Researcher: A tyrosine stands out in this site, offering hydrogen bonds from a strand among mostly hydrophobic side chains. It belongs to a cyclase/dehydrase from Actinomycetes, and the binder is a nanobody.

The target sequence is: MADRTESSIDIAAAPGSVLDVIADFEAYPQWAAEMKRATILSEDGDGWADEVEFQLDAGVIKDTYTLRYDWDVDEDGTGVVSWHLVQASMLKALDGSYALVAAGGGTRVTYKLLVDVKVPMLGMLKRKAEKAIVDTALKELKKRVEG

The starting nanobody is: QVQLVESGGGLVQAGGSLRLSCAASGNLANVLGIGWYRQTPGSQRELVATIDYEGGRFAGNTNYVDSVKGRFTISGDNAKNTVYLQMSSLKPEDTAVYYCNLLRLLAPPSGLFLYWGQGTQVTVSS

Modeller: Numbered sequentially along each chain, that is the target's Y65, which hydrogen bonds to S110 in the nanobody's CDR3. This loop makes most of the contacts, reaching target strands, loops and a helix. All structures and outcomes here are computed, and none is confirmed by experiment.

Researcher: The first trial swaps A to S at position 107, in CDR3. What does the alanine touch?

Modeller: It rests against the target's loop residues A32, A33 and M35, with a backbone hydrogen bond to A33. With serine, predicted affinity increases, and this becomes the current lead. S107 hydrogen bonds to the target's A33 backbone and E140, although a salt bridge from binder E54 to target K128 disappears. The hydroxyl probably helps by adding a polar contact with little bulk.

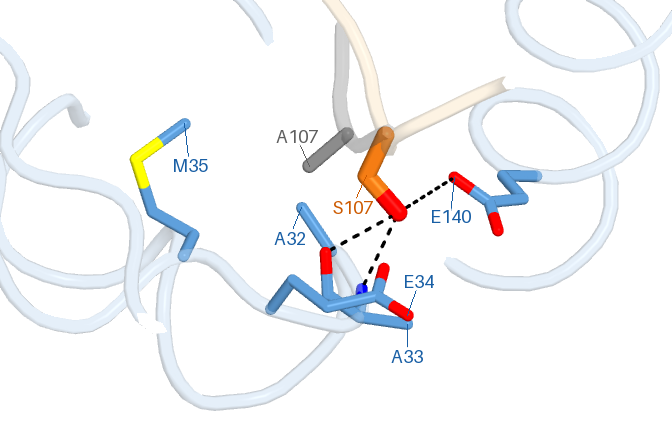
A to S at position 107 near target A32, A33 and E140, with the old side chain gray, the new one orange and target residues blue. Here and below, any dashes link polar atoms that lie close in one sampled model; the text follows the consensus of the predictions, so the two can differ.

Researcher: What about L to F at position 32, in CDR1, together with S to R at position 110?

Modeller: The leucine touches the target's helical A129 and A132, and the serine bonds to Y65. The pair is predicted to bind far worse, with no dependable placement of the nanobody. Either larger side chain might crowd the interface, but their effects cannot be separated.

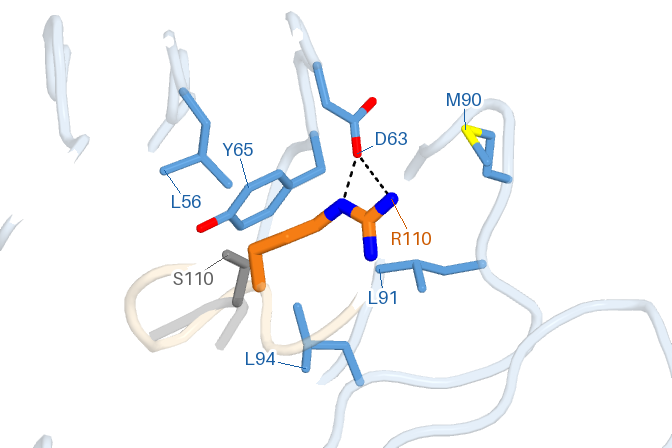
S to R at position 110, with target D63, Y65 and M90.

Researcher: Take G to L at position 111 and L to F at position 112, both in CDR3.

Modeller: The glycine only grazes target I133, while the leucine meets strand residues V115 and V117. This design ranks lower. L111 reaches the target's Y65, L91 and L94, and F112 adds M121, A129 and I133. However, binder L106 leaves target L56, and S110 stops resting against Y65, suggesting that the added bulk displaces neighbours.

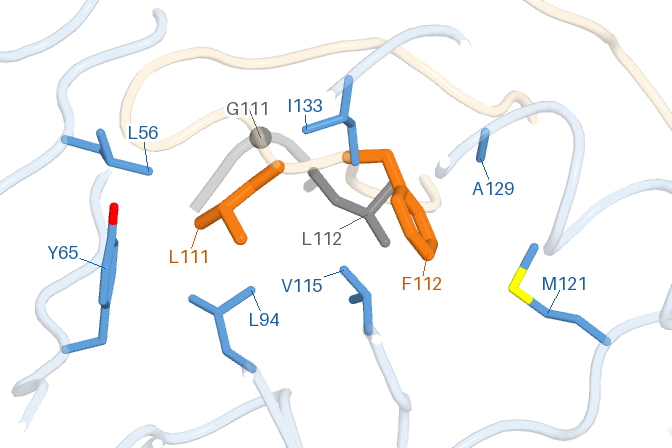
G to L at position 111 and L to F at position 112, among target Y65, L94, V115 and I133.

Researcher: How do R to P at position 104 and L to I at position 114 fare together?

Modeller: In CDR3, R104 forms a salt bridge with target E34, and L114 touches target M90 and V117. The design comes out far behind in the prediction, and its binding geometry is uncertain. Proline removes the charge and restricts the backbone, while isoleucine branches closer to the main chain. Either could be responsible.

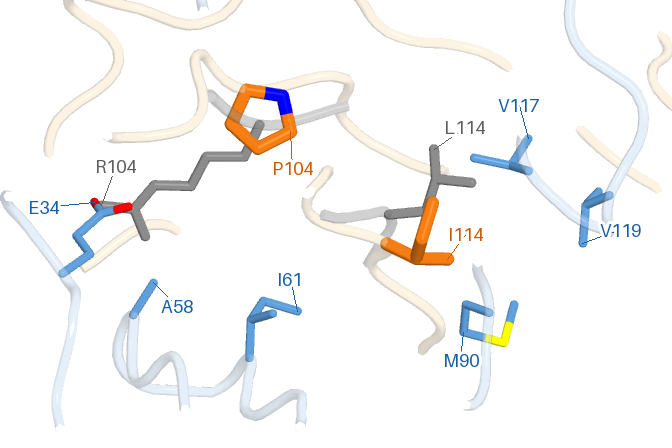
R to P at position 104 and L to I at position 114, with target E34, M90 and V117.

Researcher: And F to P at position 113?

Modeller: This CDR3 phenylalanine lies against the target's I61, D63 and M90. Predicted affinity decreases sharply, and no reliable complex emerges. Proline may force a backbone shape that the loop cannot accommodate.

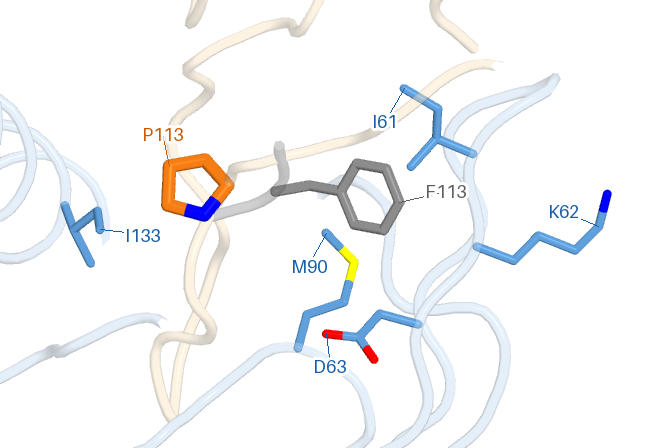
F to P at position 113, beside target I61, D63 and M90.

Researcher: What happens with S to N at position 107?

Modeller: The current lead's serine hydrogen bonds to the target's A33 backbone and E140. Asparagine ranks lower, without a trustworthy pose. Its amide can also form hydrogen bonds, so size or geometry is the likelier problem.

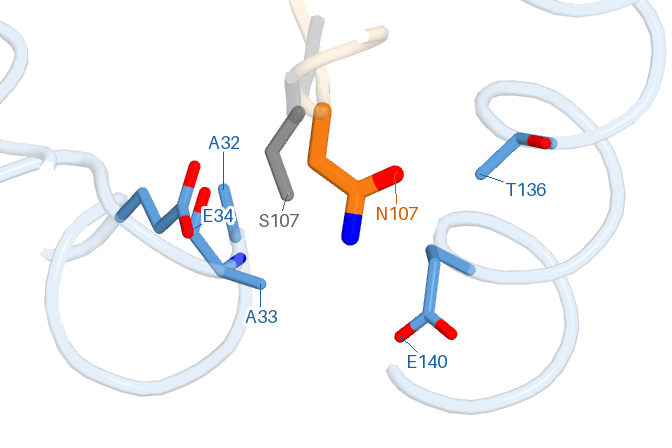
S to N at position 107, near target A32, A33 and E140.

Researcher: And S to K at position 107?

Modeller: The same serine is replaced, tucked against target A32 and A33 and bonded to E140. Lysine underperforms badly in silico, leaving the pose unresolved. It could in principle pair with the glutamate, but the series from alanine to lysine suggests that only a small side chain fits.

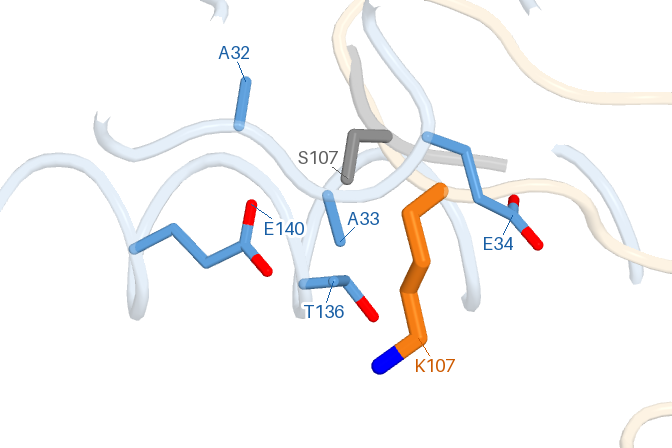
S to K at position 107, with target A33, T136 and E140.

Researcher: Consider L to D at position 106 with Y to T at position 115.

Modeller: Both are in CDR3, where L106 touches target E34 and L56, and Y115 covers target V60 and I61. The combination is predicted to bind much worse and has no convincing arrangement. Aspartate might repel E34, and threonine offers less surface for the hydrophobic pair, though neither swap is isolated.

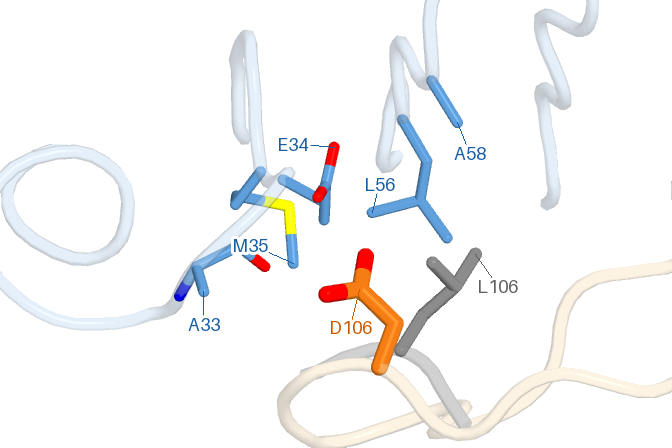
L to D at position 106, near target E34, L56 and A58.

Researcher: What does F to G at position 113 do?

Modeller: It removes the ring that contacts target I61, D63 and M90. Glycine comes out ahead in the prediction and joins S107 in the current lead. It hardly meets the target, but binder R104 now reaches I61, and binder Q1 and S107 gain hydrogen bonds to the target backbone at V60 and E34, respectively. Given the proline result, flexibility or freed space plausibly lets the loop settle.

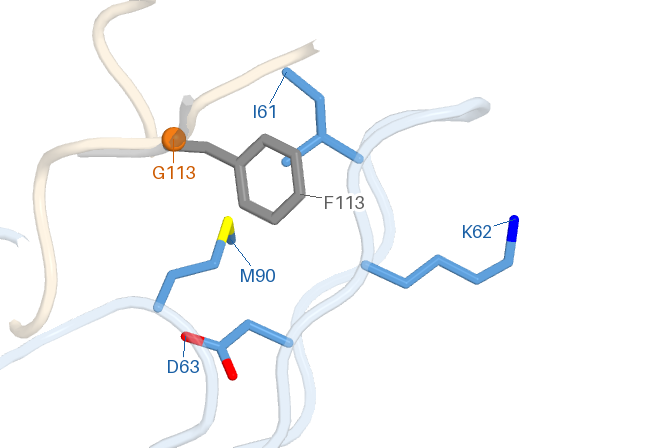
F to G at position 113, with target I61, D63 and M90.

Researcher: How about L to P at position 32?

Modeller: In the current lead, this leucine touches target A129 and makes a backbone hydrogen bond to K128. Proline ranks far lower, with no well-defined docking. It may distort CDR1 and disrupt that bond to the helix.

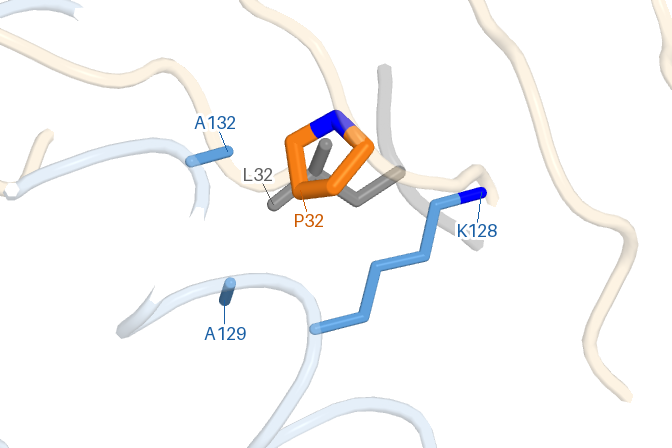
L to P at position 32, facing target K128, A129 and A132.

Researcher: And L to G at position 114?

Modeller: The leucine now leans on target V117. Predicted affinity decreases steeply, and the nanobody cannot be placed with confidence. Glycine probably gives up a useful hydrophobic contact, and might leave the loop too floppy next to G113.

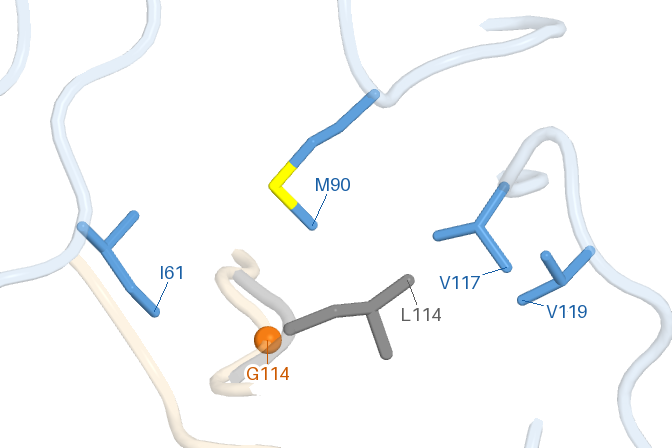
L to G at position 114, near target M90, V117 and V119.

Researcher: What follows from L to F at position 105?

Modeller: This CDR3 leucine sits on the target helix at A132 and I133. Phenylalanine is predicted to bind far worse. It keeps both contacts and adds target T136, but the hydrogen bonds from binder S107 to target E34 and binder Q1 to target V60 vanish. The ring likely pushes the loop out of position.

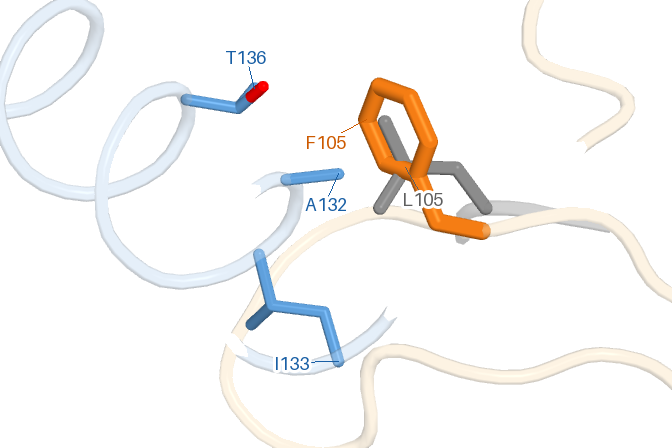
L to F at position 105, against target A132, I133 and T136.

Researcher: Take P to L at position 109.

Modeller: The CDR3 proline contacts the target's strand residues F54 and L67. Leucine underperforms in silico. It loses both, meeting target Y28, A32 and M35 instead, with a backbone hydrogen bond to Y65. The salt bridge from binder D52 to target K128 also goes. The new contacts apparently do not repay the losses.

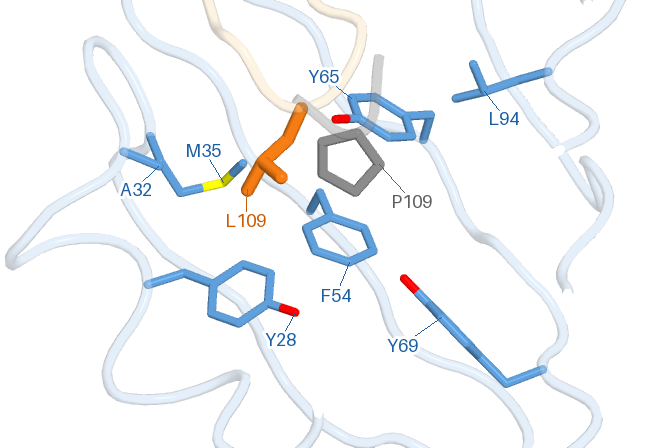
P to L at position 109, among target Y28, M35, F54 and Y65.

Researcher: And P to I at position 109?

Modeller: Again the swap replaces the proline against target F54 and L67. The design ranks about the same, so the current lead stays. Isoleucine makes the same new contacts as leucine but keeps F54, which may explain the difference between them. Binder R104, meanwhile, loses its salt bridge to target E34.

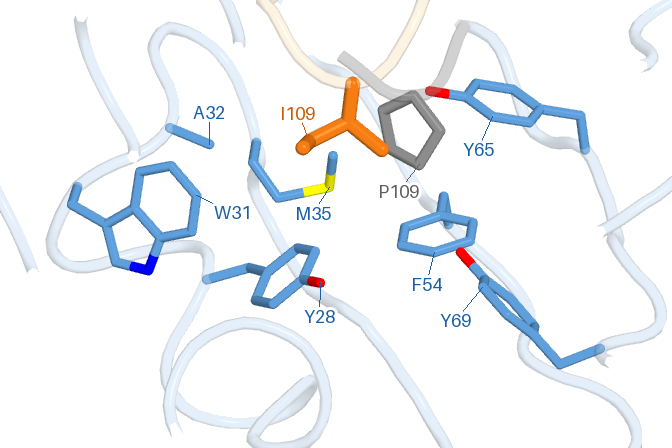
P to I at position 109, among target Y28, M35, F54 and Y65.

Researcher: What about L to F at position 106?

Modeller: Here the leucine touches target E34. With phenylalanine, predicted affinity decreases. The ring also reaches target L56, A58 and I61, but neighbouring binder S107 loses its hydrogen bonds to E34. Hydrophobic contact seems to be gained at the cost of polar anchoring.

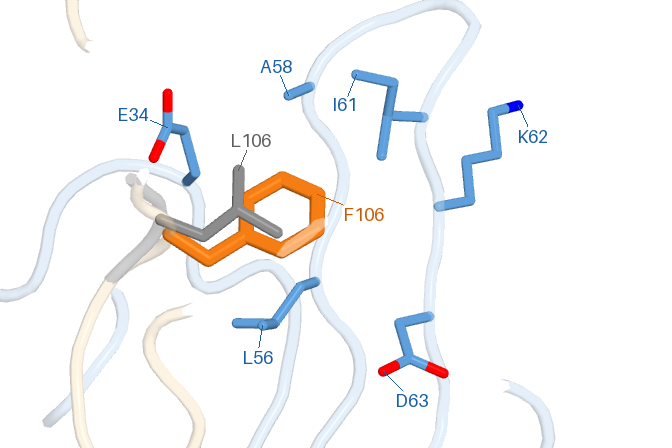
L to F at position 106, with target E34, L56, A58 and I61.

Researcher: Consider D to W at position 52, in CDR2, with P to A at position 108, in CDR3.

Modeller: The aspartate forms a salt bridge with target K128, and the proline touches target A137. The pair outperforms the current lead in silico, and both swaps carry forward. W52 spreads over the target's helical M124, L125 and K128, while A108 makes only glancing contacts. Binder L103 gains target M121, and S110 gains a hydrogen bond to Y65. Tryptophan may cover the helix's hydrophobic face, or alanine may relax the loop, so the credit stays with the pair.

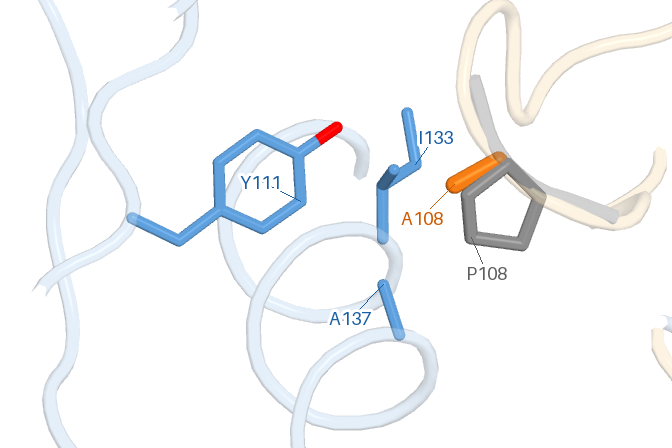
P to A at position 108, near target Y111, I133 and A137.

Researcher: How does G to L at position 111 fare by itself?

Modeller: The glycine still just brushes target I133. Leucine comes out far behind in the prediction. It contacts target Y65, but binder Q1, Y37 and R104 lose side-chain contact with target V60, P120 and I61, respectively. Both trials with this swap suggest that the loop needs glycine's small size or backbone freedom.

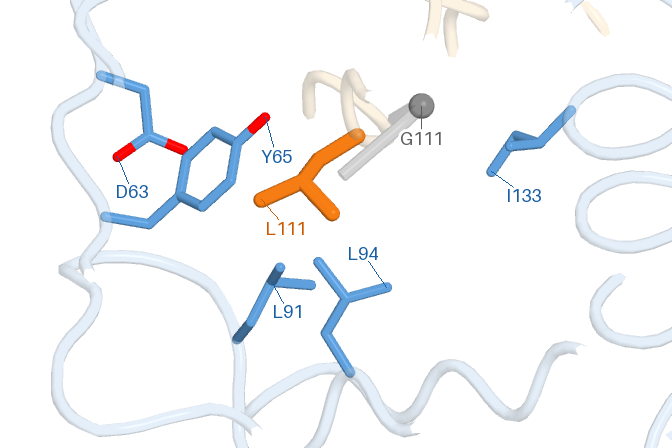
G to L at position 111, near target Y65, L91 and I133.

Researcher: And P to F at position 109 with L to F at position 114?

Modeller: The proline meets target F54 and L67, and the leucine meets M90 and V117. This design is predicted to bind worse. F109 trades its partners for target Y28, W31, A32 and M35, while F114 adds V119. Binder L105 and L106 lose target A132 and E34, respectively. Leaving F54 echoes the leucine result at 109, but either ring could be shifting the loop.

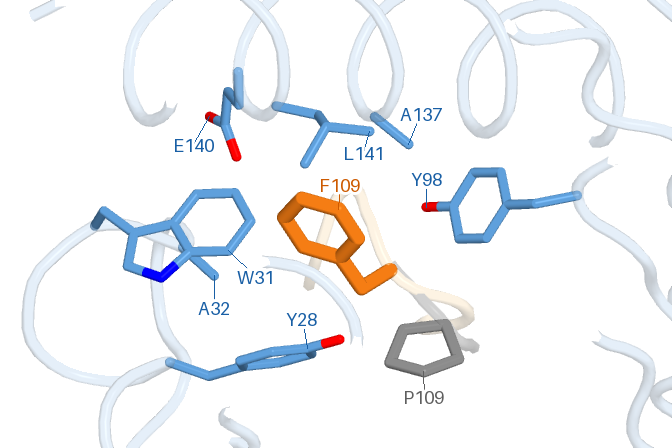
P to F at position 109, among target Y28, W31 and A32.

Researcher: Which design is best overall?

Modeller: The one carrying W52, S107, A108 and G113. It ranks far higher than the start, with moderate confidence in its predicted interface.

Its sequence is: QVQLVESGGGLVQAGGSLRLSCAASGNLANVLGIGWYRQTPGSQRELVATIWYEGGRFAGNTNYVDSVKGRFTISGDNAKNTVYLQMSSLKPEDTAVYYCNLLRLLSAPSGLGLYWGQGTQVTVSS

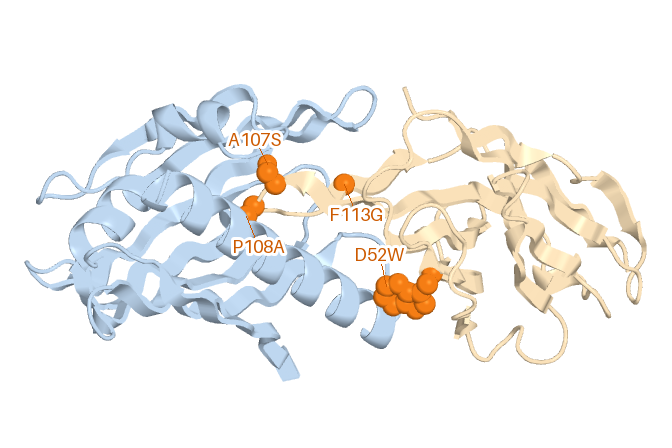
The whole final complex, with the target pale blue, the binder pale orange and side chains that differ from the start as orange spheres.

Researcher: So what does this target want from a binder?

Modeller: The predictions favor a CDR3 with moderately sized hydrophobic side chains: leucines at 105, 106, 112 and 114 against the target's I133, L56, V115 and V117, and proline or isoleucine at 109 against F54. They favor a small hydroxyl side chain at 107 and glycines at 111 and 113. The best design also keeps R104 paired with target E34 and S110 bonded to Y65, though neither is changed alone.

Outside CDR3, binder L32 meets the target helix, and framework residues Y37, L47 and W116 hold the loop from V119 to L122. Tryptophan at 52 is favored in combination with alanine at 108.

The predictions argue against proline at 32 or 113, larger residues at 107 or 111, phenylalanine at 105 or 106, and glycine at 114. Extra bulk in CDR3 repeatedly adds local contacts while costing the loop others.